Engineer: The target is UvrB, subunit B of excinuclease ABC, from environmental samples, possibly a single domain: MIKNLINARYERNDIEMKAGFFRVKGDTIDIMPAYSQDIIRISLFGNEIEKITILDNVSLSEKRILHLSEFFLQNIT

The starting design is a 90-residue minibinder: PSAEERKVREMVLPPLARFLRALSRGNYGVLDEFLEMVEDPEDKEAVREAIRAVKEEGLTPKQLLKKYPDILLARFIDIMAERARARLAQ

Co-folded model of the target and the binder:
């Protein structure tokens, strides 16, 4: 009996987001972390890895947006 | 969200952004750094698989994240959150 040990912690679910699940759709990866009901969205559109977005899991309103180009500039200075 | 939840989020976002920024620049050395940070043997093996795939398949940063989102994103975030909670508990 062989278990997929990575899947035991997070499950791919393209239909429903809840804690312990992730979803891959097109150029977007959504994660609902164990510590939060909010969704962390990784957007791969454009120049490969574009931004990190925090979404409310009910309304899908954007609570926080972090563009990686802007973060890189902050790290340099 | 609770005050603690917001604090954990703010502590998780910088290391996540740094990790993803480095990958976007082709700096795959951050995978080795993550591997050393990870203690769980199953997580370590998953990170080794991702490192091997980069070396053998020549994955772009986008392809890497789409192939291994569970270890490189989901588990990464939870591990950073565990570390953040431990620091807040001190």
């Amino acid at each position: 009996m062989i278990k997929n040990l990575i899947n035991a912690r997070y499950e791919r679910n393209d239909i429903e987001m809840k804690a312990g699940f992730f979803r891959v759709k097109g150029d977007t990866i959504d994660i609902m972390p164990a510590y939060s009901q909010d969704i962390i969205r990784i957007s791969l559109f454009g120049n490969e890895i574009e931004k990190i977005t925090i979404l409310d899991n009910v309304s899908l309103s954007e609570k926080r947006i972090l563009h990686l180009s802007e973060f890189f500039l902050q790290n340099i200075t | 969200p609770s005050a603690e939840e917001r604090k954990v989020r703010e502590m998780v976002l910088p290391p996540l952004a740094r990790f993803l920024r480095a990958l976007s620049r082709g700096n795959y050395g951050v995978l080795d750094e993550f591997l050393e940070m990870v203690e769980d043997p199953e997580d370590k093996e998953a990170v080794r698989e991702a490192i091997r795939a980069v070396k053998e398949e020549g994955l772009t940063p986008k392809q890497l994240l789409k192939k291994y989102p569970d270890i490189l994103l989901a588990r990464f975030i939870d591990i950073m959150a565990e570390r953040a909670r431990a620091r807040l508990a001190q």

Where do they meet?

Analyst: Binder helices 1 and 5 cover hydrophobic strand residues of the target, including I29, I31, I42 and I52, while helix 4 reaches target loop residues D27 and L44. The target's Y35, D38 and R64 lie near the beginning of helix 1. All structures here are computed, as is every verdict on whether binding rises, falls or holds.

Engineer: The first step changes the binder's R to E at position 9, in helix 1. The arginine forms a salt bridge with target D38 and packs against I54. What happens?

Analyst: Predicted affinity increases, and this becomes the running best. E9 keeps the I54 contact, touches target Y35 and pairs with target R64, though it sits near the like-charged D38. Removing a positive charge near R64 may be what helps.

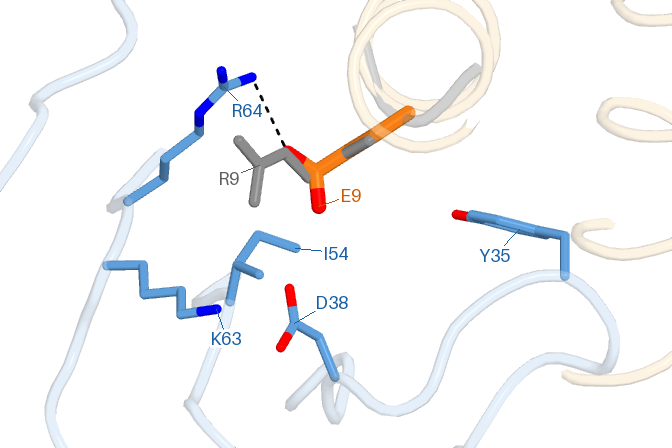
R to E at position 9 near target Y35, D38, I54 and R64, with the old side chain gray, the new orange and target residues blue. Each close-up shows one of several predicted models, with close polar atoms joined by dashes; the description keeps to bonds found in a majority of the models.

Engineer: What about L to F at position 73 with A to V at position 81, both in helix 5? L73 rests on target I29, I31 and I42, and A81 on Y35.

Analyst: The pair underperforms badly in silico. F73 additionally reaches target I40 and V81 stays on Y35, but binder D78 loses its hydrogen bond to the target's A34 backbone. Extra bulk at either position could disturb the helix's seating.

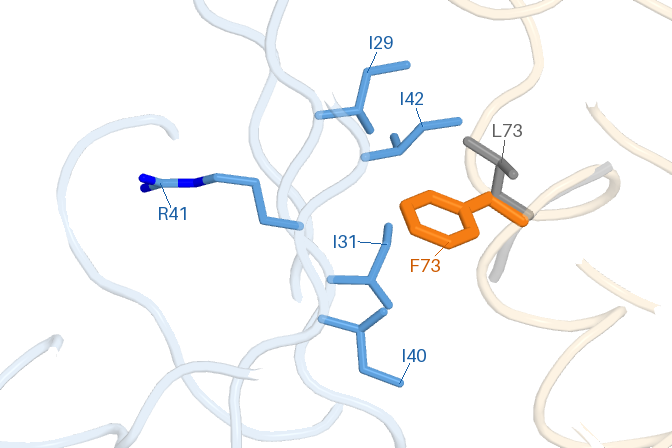
L to F at position 73, with target I29, I31, I40 and I42.

Engineer: And E to Q at position 5, in helix 1, where the glutamate now only grazes target Y35 and S36?

Analyst: Predicted affinity is essentially unchanged, so E5 stays. Glutamine makes the same faint contacts, suggesting that charge matters little here.

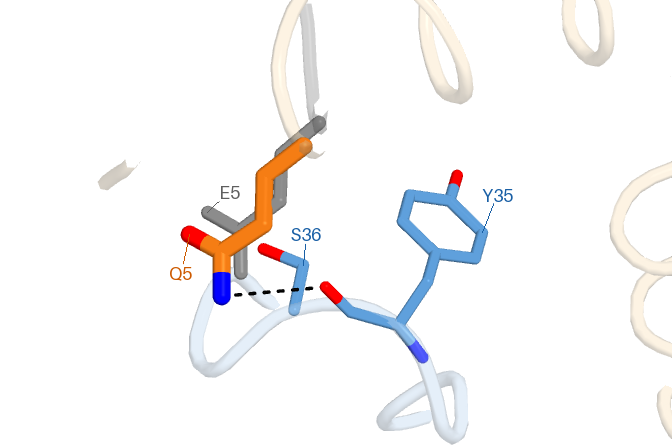
E to Q at position 5, beside target Y35 and S36.

Engineer: Next come P to E at position 1 and D to N at position 70. The terminal proline brushes target K63, and D70, in helix 5, packs against F22.

Analyst: Together they are expected to reduce affinity sharply. Neither new residue holds a steady target contact, the binder shifts, and its P69 leaves target V24. Losing the F22 contact may contribute, but the substitutions cannot be separated.

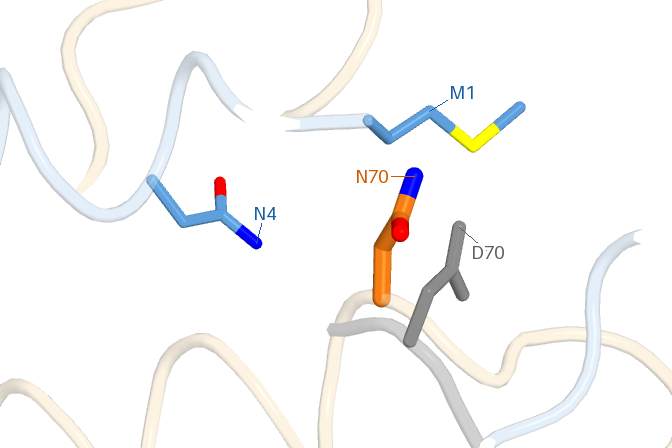
D to N at position 70, with the old binder overlaid on the new pose and target M1 and N4 drawn.

Engineer: L20, in helix 1, sits among target I42, I49 and I52. How does L to Y at position 20 fare?

Analyst: Predicted affinity decreases steeply. Tyrosine touches the same isoleucines, but binder L16 loses target I52, and helix 4 loses contacts with target L44 and G46. The larger ring probably props the surfaces apart.

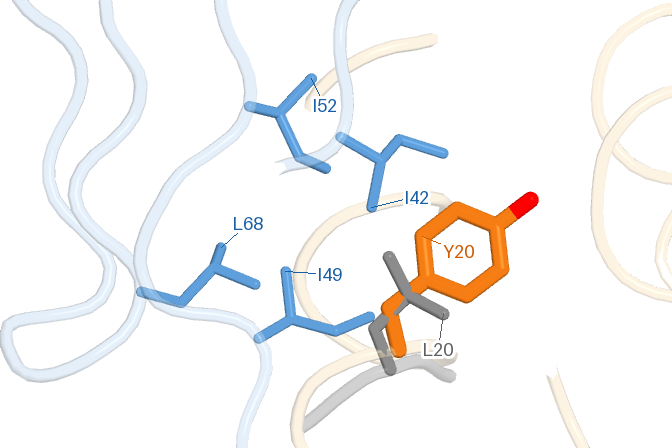
L to Y at position 20, among target I42, I49, I52 and L68.

Engineer: Take L to A at position 16 and A to S at position 17. These helix 1 residues contact target I52 and F71, respectively.

Analyst: That design underperforms by a wide margin in silico. S17 still meets F71, but A16 has no stable partner, the pose moves, and binder I77 loses target I31. Shortening the leucine plausibly leaves a hydrophobic gap, though serine may share the blame.

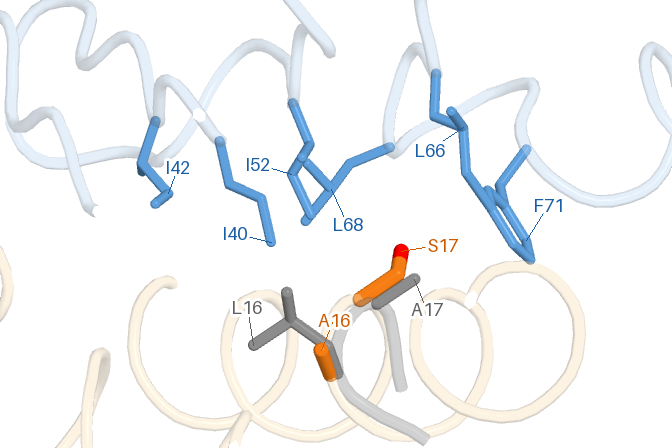
L to A at position 16 and A to S at position 17, with target I52, L66, L68 and F71.

Engineer: Suppose L to F at position 73 comes with R to Y at position 85. The leucine lies on target I29, I31 and I42, and the arginine, further along helix 5, on Y35.

Analyst: This is expected to reduce affinity. Both new rings keep the old partners, so the contacts don't explain the decline. Phenylalanine at 73 has now featured in two setbacks, though never alone.

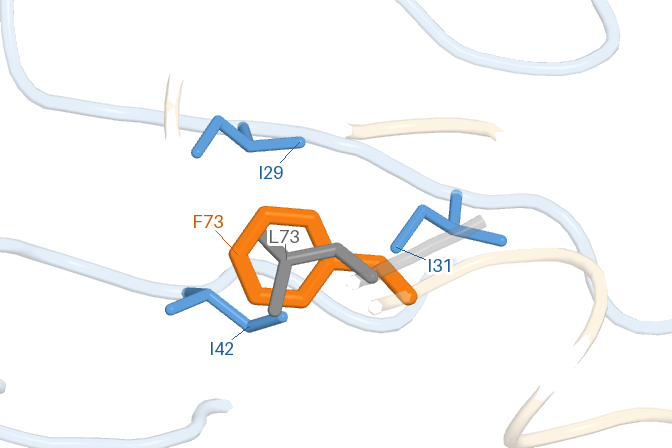
L to F at position 73, against target I29, I31 and I42.

Engineer: What of D to N at position 78 with A to M at position 81? In helix 5, D78 hydrogen-bonds to target Y10 and the A34 backbone, while A81 touches Y35.

Analyst: Predicted affinity decreases. N78 keeps the backbone bond but loses Y10, and M81 moves onto target P33. Binder V8 also leaves Y35, and E9 loses its salt bridge to target R64. The changes seem to unsettle both helices around the Y35 loop.

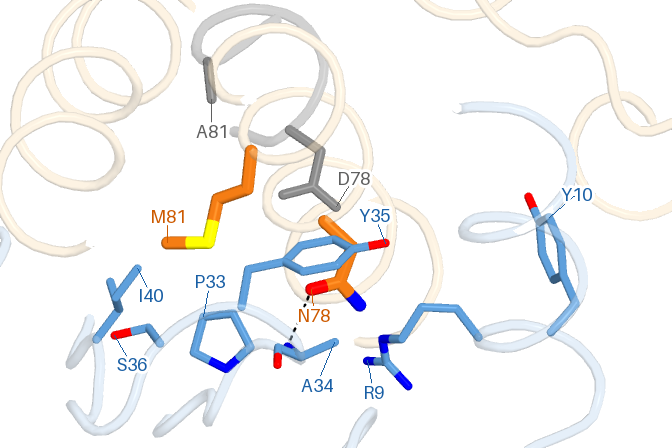
D to N at position 78 and A to M at position 81, near target Y10, P33, A34 and Y35.

Engineer: Now L to E at position 13 and L to I at position 73. L13, in helix 1, packs against target I54, and L73 against I29, I31 and I42.

Analyst: In silico, the combination underperforms severely. E13 trades I54 for target L66 and a salt bridge with R64, while I73 keeps its partners. The binder shifts, with its L16 and L20 both leaving target I52. A charge beside this hydrophobic patch may be costly, though isoleucine's branching could also matter.

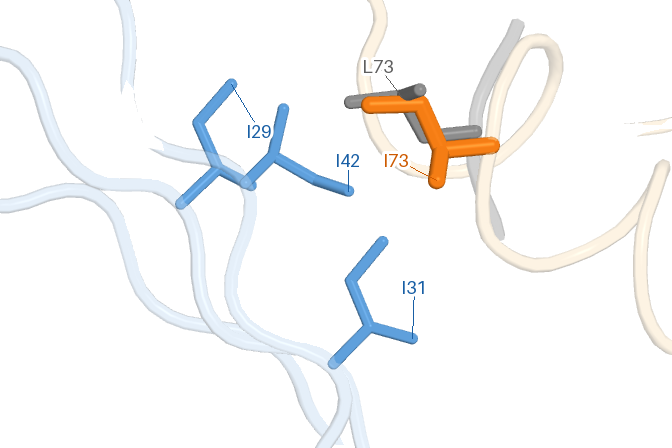
L to I at position 73, with target I29, I31 and I42.

Engineer: Consider E to L at position 10 and K to Y at position 62. E10, in helix 1, hardly reaches target R64. K62, in helix 4, forms a salt bridge with target D27, touches L44 and hydrogen-bonds to the G46 backbone.

Analyst: The pair is expected to reduce affinity. L10 remains marginal. Y62 hydrogen-bonds to D27 and touches target L44 and N47, but the salt bridge and backbone bond are gone. This acidic loop likely suits lysine better, although that substitution is not isolated.

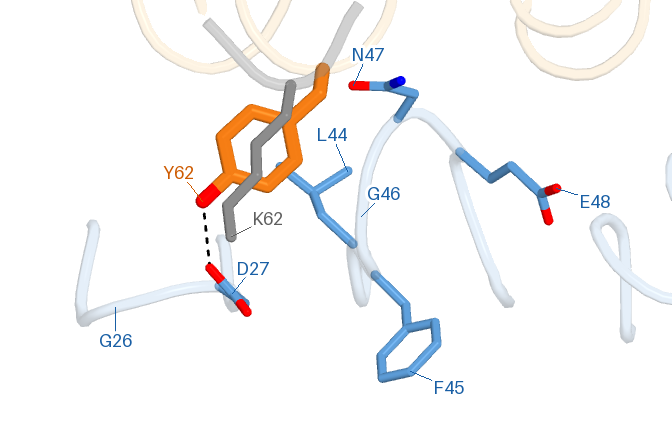
K to Y at position 62, near target D27, L44, G46 and N47.

Engineer: Does E to D at position 42 matter? That helix 3 glutamate just skims target R9.

Analyst: Predicted affinity holds about level, and the substitution is not kept. The shorter aspartate makes no lasting target contact, but there was apparently little to lose.

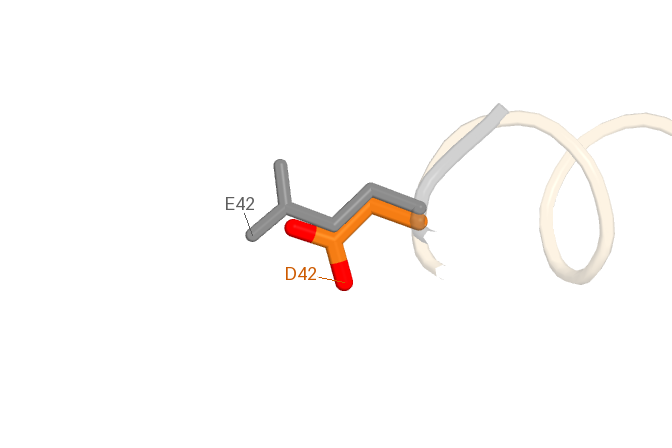
E to D at position 42, with the old binder overlaid on the new pose and no target residue near enough to draw.

Engineer: How about A to V at position 74 with R to K at position 85? A74, in helix 5, contacts target Y10, and R85 contacts Y35.

Analyst: It performs much like the running best in silico and is not adopted. V74 packs against target F22 and I31 instead, while K85 scarcely meets Y35. Small gains and losses may cancel.

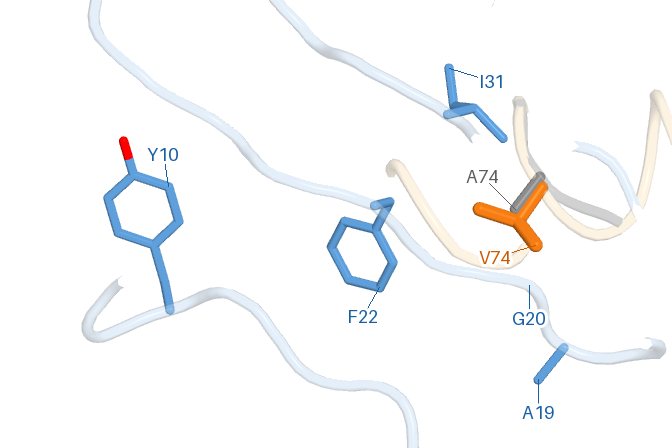
A to V at position 74, near target Y10, F22 and I31.

Engineer: Then S to N at position 24 and A to R at position 46. S24, in helix 1, hydrogen-bonds to the target's I49 backbone, while A46, in helix 3, has no steady target contact.

Analyst: This design outperforms the running best in silico and replaces it. N24 keeps the bond and packs against target E48 and I49. Binder L23 also gains I49, and binder R21 gains target L68 and a bond to the H67 backbone, although binder D78 loses its bond to target A34. R46 stays off the interface, so asparagine is the likelier cause, but that is an inference.

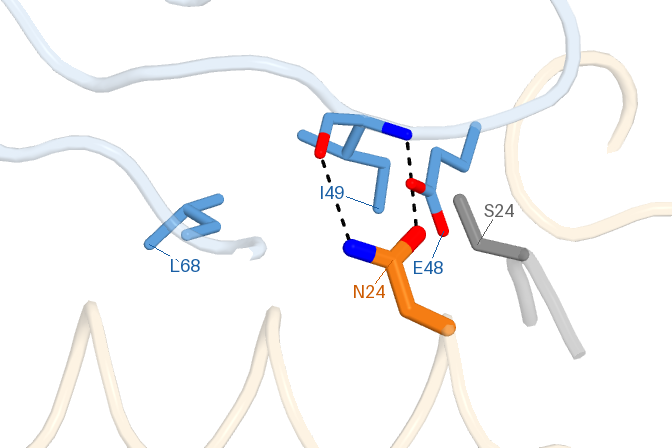
S to N at position 24, beside target E48, I49 and L68.

Engineer: On that background, what about P to W at position 1 and L to Y at position 73? P1 grazes target K63, and L73 still covers I29, I31 and I42.

Analyst: Predicted affinity decreases. W1 remains peripheral. Y73 adds packing and a backbone hydrogen bond with target I40, while binder E9 loses target I54. The ring may fit less comfortably than leucine despite its extra contacts.

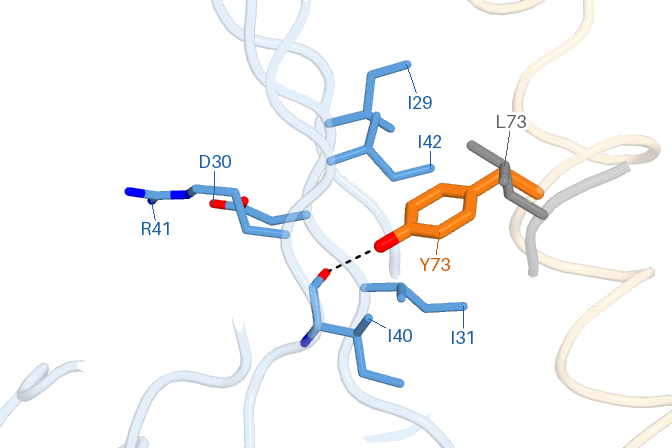
L to Y at position 73, among target I29, I31, I40 and I42.

Engineer: And E to Q at position 9 with A to P at position 74? E9 pairs with target R64, touches I54 and lies near D38, while A74 now rests on I31.

Analyst: Affinity is expected to stay about the same, so neither is carried forward. Q9 hydrogen-bonds to target Y35, and P74 touches Y10. The R64 salt bridge looks replaceable, perhaps because glutamine also escapes D38's repulsion.

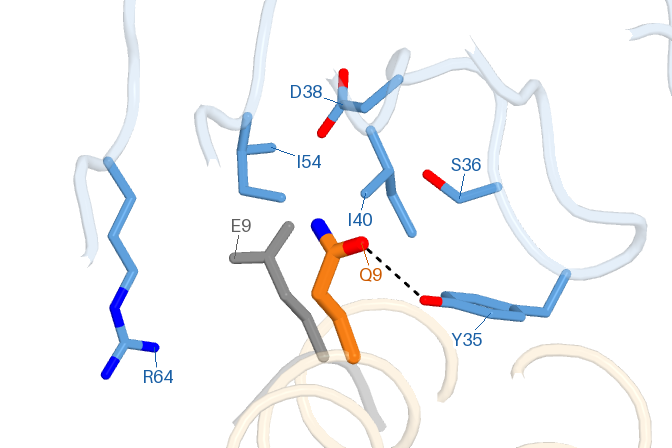
E to Q at position 9, near target Y35, D38, I54 and R64.

Engineer: What follows from A to E at position 3 and R to K at position 85? A3, in helix 1, has no regular target partner, and R85 leans on target Y35.

Analyst: Predicted affinity barely moves, and the running best stands. E3 finds no partner either, and K85 only brushes Y35, suggesting that this contact contributes little.

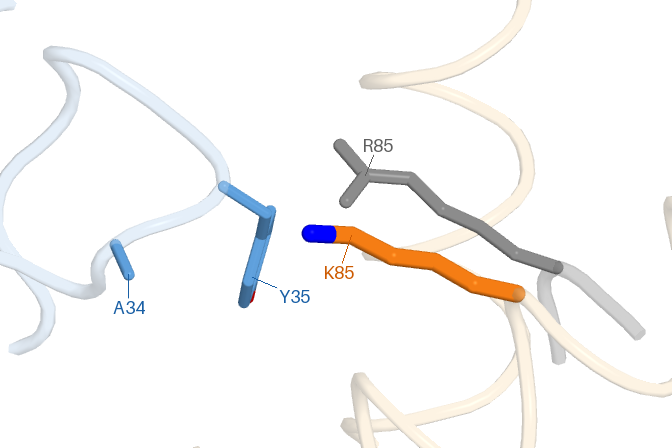
R to K at position 85, beside target A34 and Y35.

Engineer: Which design is best overall?

Analyst: The one carrying R to E at position 9, S to N at position 24 and A to R at position 46. It outperforms the start in silico, with a confidently predicted interface: PSAEERKVEEMVLPPLARFLRALNRGNYGVLDEFLEMVEDPEDKERVREAIRAVKEEGLTPKQLLKKYPDILLARFIDIMAERARARLAQ

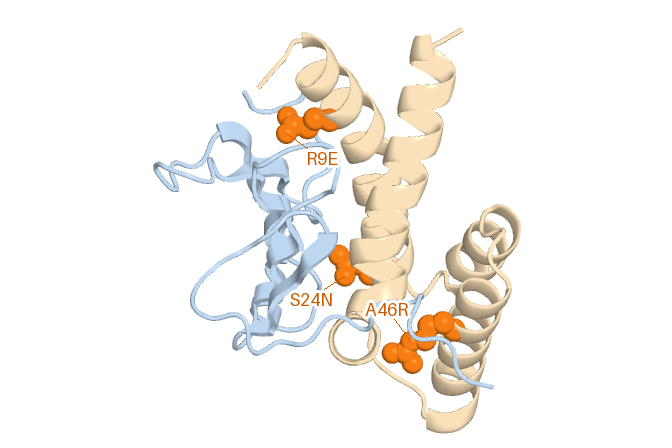
The final complex, with the target pale blue, the binder pale orange and side chains that differ from the start as orange spheres.

Engineer: So what does this target want from a binder?

Analyst: The predictions favor leucines at binder positions 13, 16, 20 and 73, which, with I77, cover the target's isoleucine-rich strands. Around them, they favor K62 beside target D27, D70 against target F22, asparagine at 24 by the target's I49 backbone, and a small residue at 81. Position 9 appears to prefer glutamate, or perhaps glutamine, to arginine. Binder positions 3, 5, 42, 74 and 85 seem tolerant of the changes tried.

They argue against aromatic rings at 20 or 73, shortening L16, and putting a charge at 13. Of these, only tyrosine at 20 was tried alone, so the other warnings are less certain.